Client: The target is a YdhG-like domain-containing protein from the Terrabacteria group, possibly a single domain of it: MMAAPASVEEYLVALPERQRVALGMLRKTIKAAAPGVTEAISYGMPAFKLNGRFLVSYAAFRNHCSLFPASEAVREALGEELKPYFTGKGTIRFSADEPLPGALVKRIVQVRIEEIAARSRR

The starting binder is a nanobody: QVQLQESGGGLVQPGGSLRLSCAASGRISSIYFASWFRQAPGKEREFVAVAIDDDDEIFYADSVQGRFTVSRDDAKNTVYLQMNSLKPEDTAVYYCAIDLNPASPGEDPYWGQGTQVTVSA

Predicted starting complex, target first:
């Protein structure tokens, strides 16, 4: 019987080298920006959770990599800076050869942390 | 309120094909994650496939890669799973799951009731 990757490490090891390197860098940047996050596999993809809540997820696909989500809060806060990477369904796409700038990733994560905190207070 | 209804399950011989459908009704503004899971008797529910975007953001469990195709028709709020080259180990109840909120996928998805797929040895 098949199983999804048991861990983020198993997911990353199975990727072609270019994607593994790019997502490994992304993973490190997210971890640094969000101390206290946990990692899991969700929908077959690496996901970060903060206090049991979905924070961000990322994955490699055939011709690109993606970071999720570009929620309304993320789009409003980053505006024009996010535009080159945004697709219309809440996905941030990039090439393994042209990774997202680290500063952009950190800002996305910070907005998501604030968004999660705001939803919890309600 | 959102209701999901799966259909298309049944009994099929190894090597056969089935196409599952999942029709969503109710208050639906936009579907974000459209996914399929399955549960064999005595086992935990497991991920099969997800479609985040119709064209390029589709991910499959390793065991079904190349045999199954997930797709979605957002105009009809319907999710599909085309299952080819079926094997006895694909026998399970198949569940559709839909996340509507991009801020919280996986936290409270809507689930269908499931449809049985049986691949006879």
């Amino acid at each position: 019987m098949m199983a999804a990757p048991a861990s983020v490490e198993e997911y990353l090891v199975a990727l072609p080298e270019r994607q593994r390197v790019a997502l490994g860098m992304l993973r490190k940047t997210i971890k640094a920006a969000a101390p206290g996050v946990t990692e899991a596999i969700s929908y077959g993809m690496p996901a970060f959770k903060l206090n049991g809540r979905f924070l961000v997820s990322y994955a490699a696909f055939r011709n690109h990599c993606s970071l999720f989500p570009a929620s309304e809060a993320v789009r409003e806060a980053l505006g024009e800076e996010l535009k080159p990477y945004f697709t219309g369904k809440g996905t941030i796409r990039f090439s393994a050869d042209e990774p997202l700038p680290g500063a952009l990733v950190k800002r996305i994560v910070q907005v998501r942390i604030e968004e999660i905190a705001a939803r919890s207070r309600r | 309120q959102v209701q999901l209804q799966e259909s298309g399950g049944g009994l099929v011989q190894p090597g056969g094909s089935l196409r599952l459908s999942c029709a969503a009704s109710g208050r639906i503004s936009s579907i974000y994650f459209a996914s399929w899971f399955r549960q064999a008797p005595g086992k935990e529910r497991e991920f099969v496939a997800v479609a985040i975007d119709d064209d390029d953001e589709i991910f499959y469990a390793d065991s079904v890669q190349g045999r199954f195709t997930v797709s979605r028709d957002d105009a009809k709020n319907t999710v599909y799973l085309q299952m080819n080259s079926l094997k006895p180990e694909d026998t399970a109840v198949y569940y559709c799951a839909i996340d509507l909120n991009p801020a919280s996928p996986g936290e409270d998805p809507y689930w269908g009731q499931g449809t049985q797929v049986t691949v006879s040895a």

Where do they meet?

Consultant: The site spans target strands (M45, R53, F54, F61, H64, F68, R93), loops (Y43, G44, T87 to T91) and helical R112 and R119. Numbering is sequential along each chain, not an antibody scheme. All structures and binding effects here are computed, not measured.

Client: Each variant is compared with the baseline, the best design so far. What about D to V at position 56 in CDR2, with G to S at position 106 in CDR3?

Consultant: Predicted binding is about the same. V56 gives up a salt bridge to target R93 but hydrogen-bonds to it through the backbone and touches T91. S106 rests on target Y43, replacing a backbone hydrogen bond. The trades may cancel, and the starting design remains the baseline.

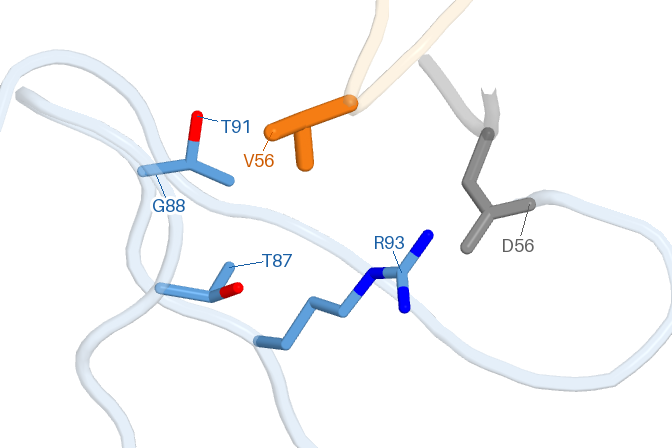
D to V at position 56 near target T91 and R93, with the old binder overlaid on the new pose (old side chain gray, new orange, target blue). Here and below, any dashes link polar atoms that lie close in one sampled model; the discussion ignores those that don't recur across predictions.

Client: And Y to V at position 32 in CDR1, with E to D at position 107 in CDR3?

Consultant: The modelled interaction gets weaker. Y32 lies against target K89 and G90, whereas valine makes no lasting contact. The shorter D107 keeps the salt bridge to target R53 but loses the one to R119.

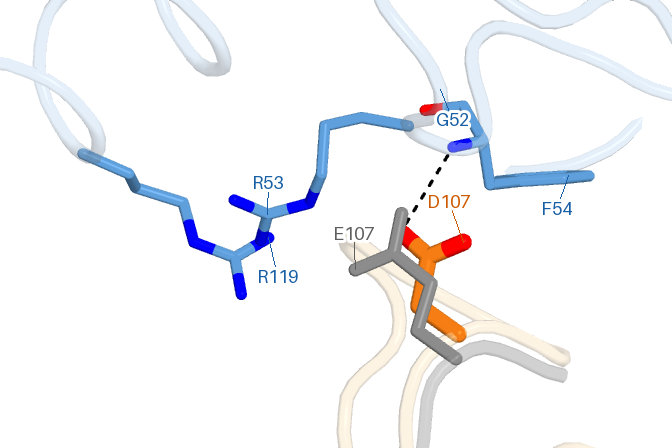
E to D at position 107 beside target R53, F54 and R119.

Client: What of I to L at position 52 in CDR2, and S to E at position 104 in CDR3?

Consultant: They leave predicted binding essentially unchanged. Leucine covers target M45 and F68 just as isoleucine does. E104 adds salt bridges to target R53 and R119 without evident gain, perhaps because binder E107 already pairs with both.

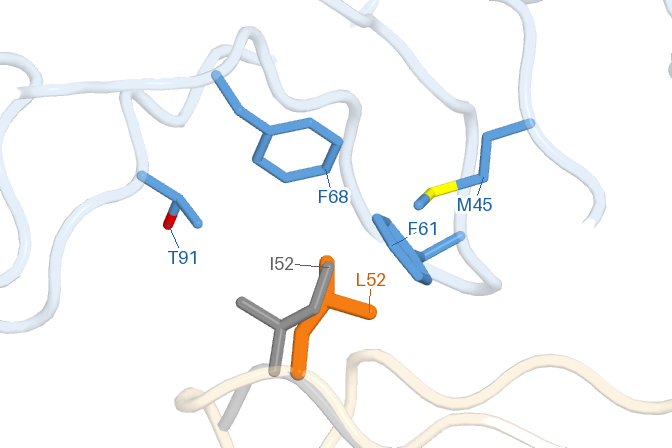
I to L at position 52 beside target M45 and F68.

Client: Suppose E to D at position 107 comes with Y to L at position 32?

Consultant: The modelled interaction holds about level. L32 still reaches target G90, and D107 stays against R53 and F54, though without salt bridges. Only position 32 differs from the valine variant, so leucine's longer reach probably suits this loop better.

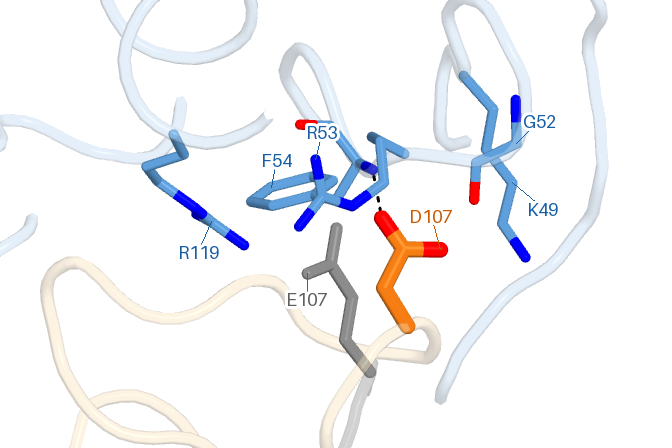
E to D at position 107 near target R53, F54 and R119.

Client: How about F to S at position 33 in CDR1, with D to S at position 53 in CDR2?

Consultant: This is predicted to weaken binding greatly, and no reliable pose emerges. In the baseline, F33 sits against target Y43 and M45, while D53 only grazes K89. Losing the ring is the likelier cause, though the changes are not separated.

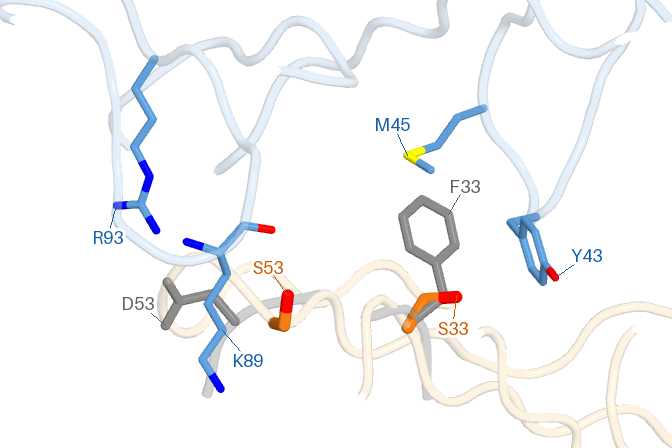
F to S at position 33 and D to S at position 53, overlaid on the baseline pose near target Y43, M45 and K89.

Client: And Y to G at position 32 with F to N at position 33?

Consultant: The modelled interaction gets much weaker, with no dependable placement of the binder. Both CDR1 rings go, one from target K89 and G90, the other from Y43 and M45. Glycine and polar asparagine presumably cannot cover those surfaces.

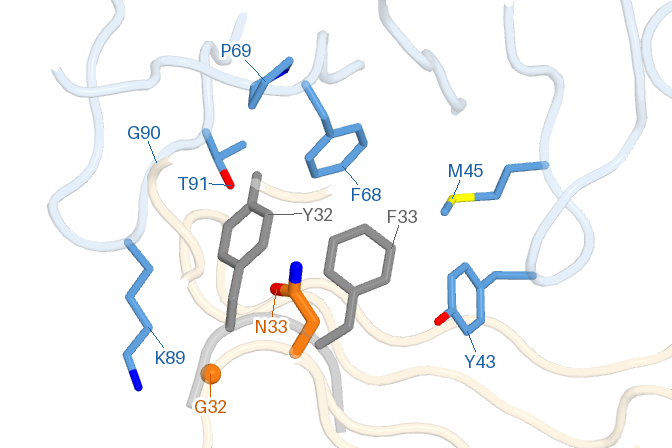
Y to G at position 32 and F to N at position 33, overlaid on the baseline pose near target Y43, M45, K89 and G90.

Client: In CDR3, what about N to D at position 101 and A to S at position 103?

Consultant: Predicted binding hardly moves. N101 has no stable contact, and aspartate merely brushes target R119. S103 hydrogen-bonds to target R112 and R119, as alanine's backbone already does, so little is new.

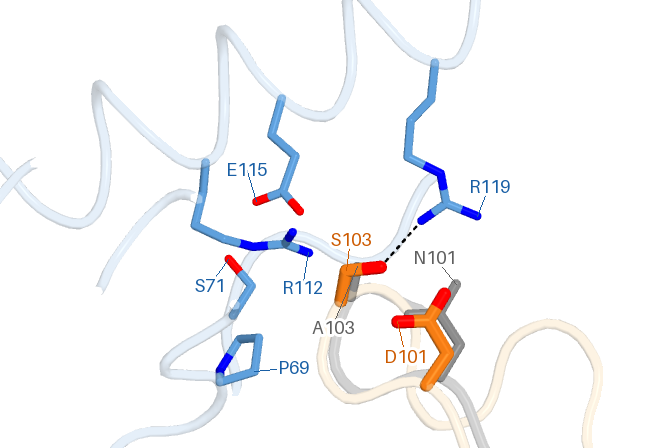
N to D at position 101 and A to S at position 103 near target R112 and R119.

Client: Take D to P at position 55 in CDR2, with P to F at position 105 in CDR3.

Consultant: That pair is predicted to strengthen binding and becomes the baseline. P105 touches only target F54, while phenylalanine spans Y43, F54 and F68, plausibly burying more of this aromatic patch. Position 55 has no persistent contact either way, although proline could help by stiffening its loop.

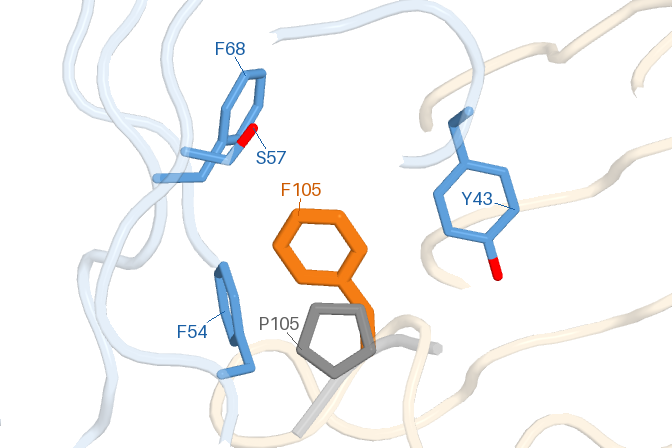
P to F at position 105 among target Y43, F54 and F68.

Client: From there, Y to F at position 32 and E to S at position 57 in CDR2?

Consultant: The modelled interaction gets stronger, and both changes carry forward. F32 loses tyrosine's hydrogen bonds to target G90 and T91, but stays against K89 and G90 and adds F68. Binder S57 keeps glutamate's contact with target F61 and its hydrogen bond to H64, dropping one to S66. Nonpolar packing at 32 and a smaller, uncharged residue at 57 may each help.

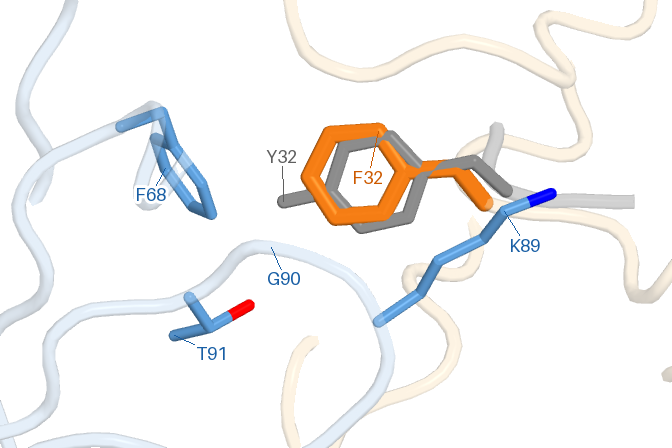
Y to F at position 32 beside target F68, K89 and G90.

Client: What happens with F to R at position 32 and I to L at position 52?

Consultant: Predicted binding weakens sharply. Arginine abandons the ring's packing, only skimming target G90 and T91, and brings positive charge toward the K89 loop. L52 keeps target F68 but loses F61. Leucine is tolerated in an earlier variant, so arginine is the main suspect.

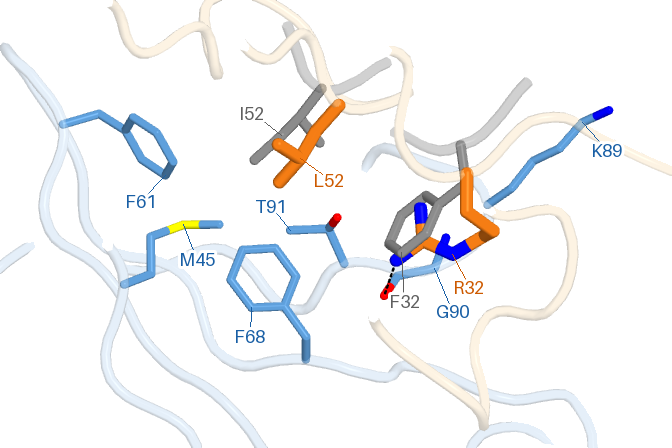
F to R at position 32 and I to L at position 52 near target F61, F68, K89 and G90.

Client: And S to A at position 30 in CDR1, with S to I at position 57?

Consultant: Together they are predicted to weaken binding. A30 touches target K89 but loses the backbone hydrogen bond to it. I57 trades the hydrogen bond to target H64 for contact with F68, while binder F32 and F33 both lose F68. The bulkier residue may displace those rings.

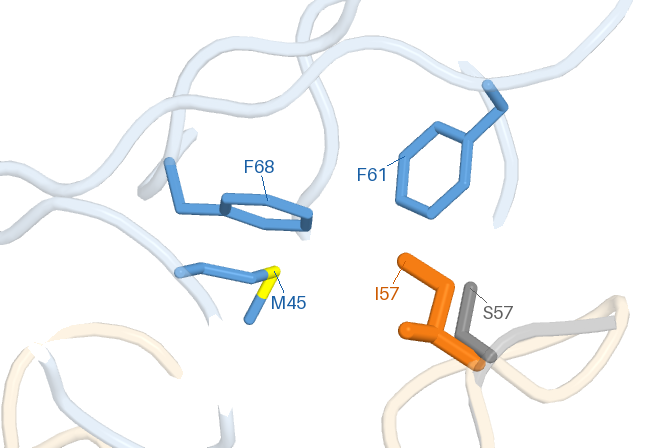
S to I at position 57 near target F61 and F68, with the old binder overlaid on the new pose.

Client: What about D to H at position 53 and G to W at position 106?

Consultant: The modelled interaction gets far weaker. In this baseline, D53 touches target G88 and K89 and hydrogen-bonds to K89's backbone; histidine keeps only the K89 packing. W106 presses on target S42 and Y43, which glycine scarcely reaches. Binder S30, L100 and P102 also let go of K89, suggesting that the added bulk shifts the binder.

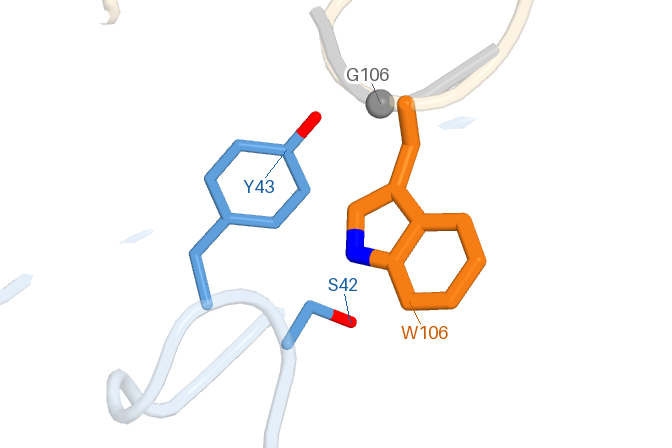
G to W at position 106 beside target S42 and Y43.

Client: How do D to N at position 99 in CDR3 and E to R at position 107 fare?

Consultant: Predicted binding gets weaker. N99 loses aspartate's hydrogen bond to target Y43. R107 still touches target F54 and bonds to G52's backbone, but the R119 salt bridge and R53 contact disappear. Positive charge probably sits poorly beside those arginines.

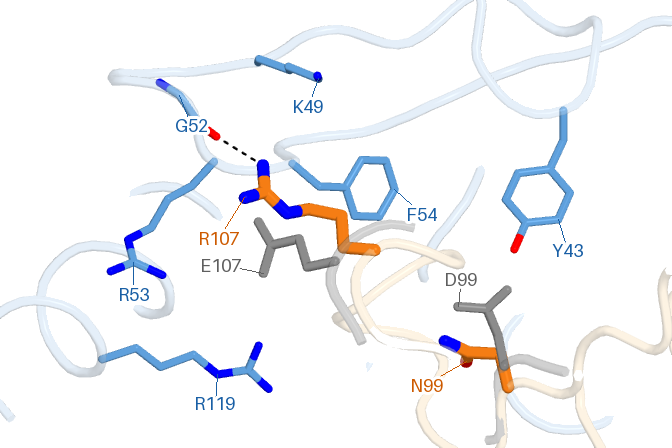
D to N at position 99 and E to R at position 107 near target Y43, R53, F54 and R119.

Client: And S to Y at position 35 in CDR1, with E to G at position 107?

Consultant: They are predicted to weaken binding severely. G107 loses glutamate's hold on target R53, F54 and R119. Y35 packs against target Y43, which serine only grazes, but binder F33 comes off Y43 and M45, perhaps through crowding.

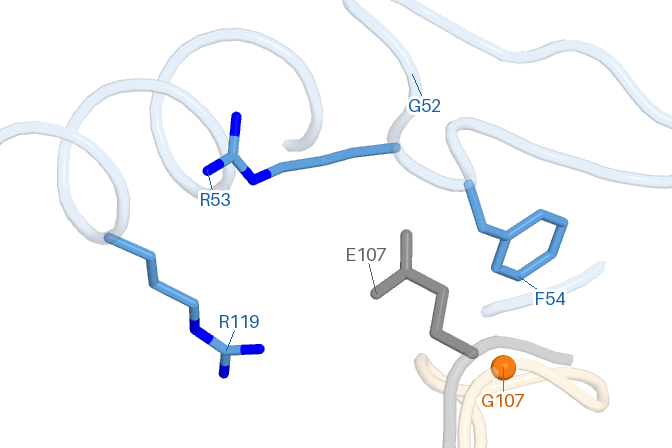
E to G at position 107 near target R53, F54 and R119.

Client: What of F to L at position 59 in CDR2, with F to I at position 105?

Consultant: The modelled interaction strengthens, making this the baseline. Where F59 touches target G44, leucine reaches M45 and F61, a good chemical match. I105 keeps target Y43 and F54, so a ring seems unnecessary there, and binder V50 regains contact with Y43. Either change could be responsible.

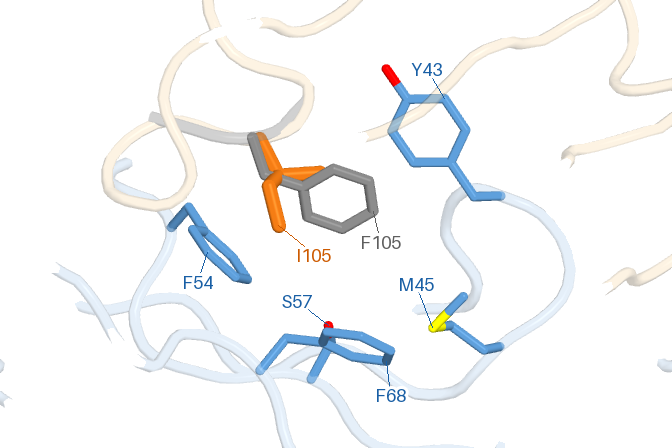
F to I at position 105 beside target Y43 and F54.

Client: And F to I at position 32, with V to Q at position 50 in CDR2?

Consultant: This is predicted to weaken binding. I32 keeps target K89 but loses F68 and G90, and binder S30, L100 and P102 lose K89. Q50 still touches target Y43, though with a polar group. Like valine, isoleucine branches near the backbone and may fit poorly at 32.

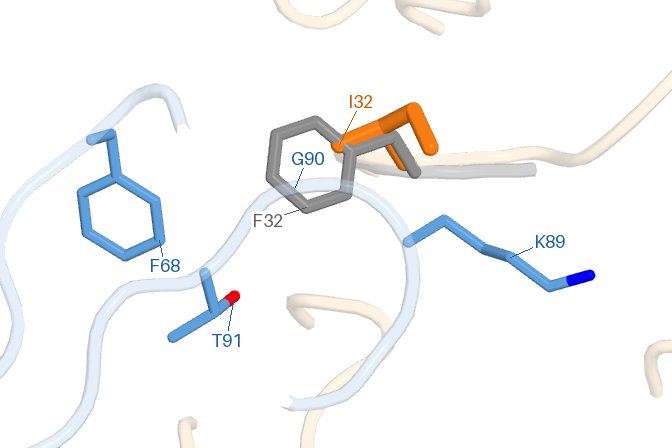
F to I at position 32 near target F68, K89 and G90.

Client: Which design comes out best?

Consultant: The one carrying F32, P55, S57, L59 and I105. Its modelled interaction is far stronger than the starting design's, with a confidently predicted interface: QVQLQESGGGLVQPGGSLRLSCAASGRISSIFFASWFRQAPGKEREFVAVAIDDPDSILYADSVQGRFTVSRDDAKNTVYLQMNSLKPEDTAVYYCAIDLNPASIGEDPYWGQGTQVTVSA

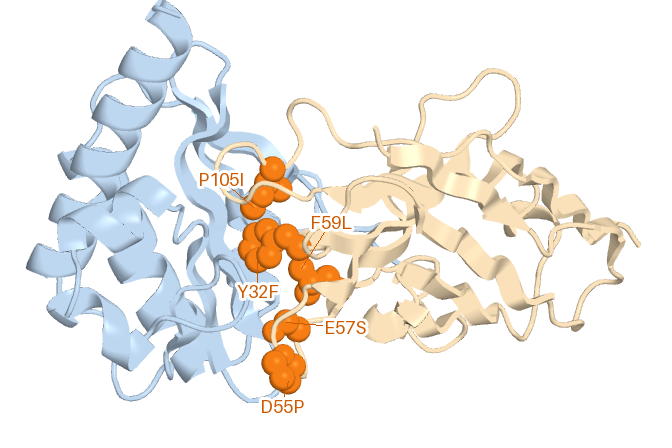
The final complex, with the target pale blue, the binder pale orange and the side chains that differ from the start as orange spheres.

Client: So what does this target want from a binder?

Consultant: The predictions favor nonpolar cover for target Y43, M45, F54, F61 and F68: phenylalanine at binder positions 32 and 33, leucine at 59, and isoleucine or phenylalanine at 105, with framework F37 and F47 also against Y43. Around that, they favor polar partners: binder S30 and D53 for target K89, S57 for H64, D99 for Y43, and an acid at 107 for R53.

They disfavor stripping the CDR1 rings, arginine at 32 or 107, glycine at 107, valine or isoleucine at 32, and bulky residues at 35 or 106. Since the changes come in pairs, most of these preferences for individual positions remain inferences.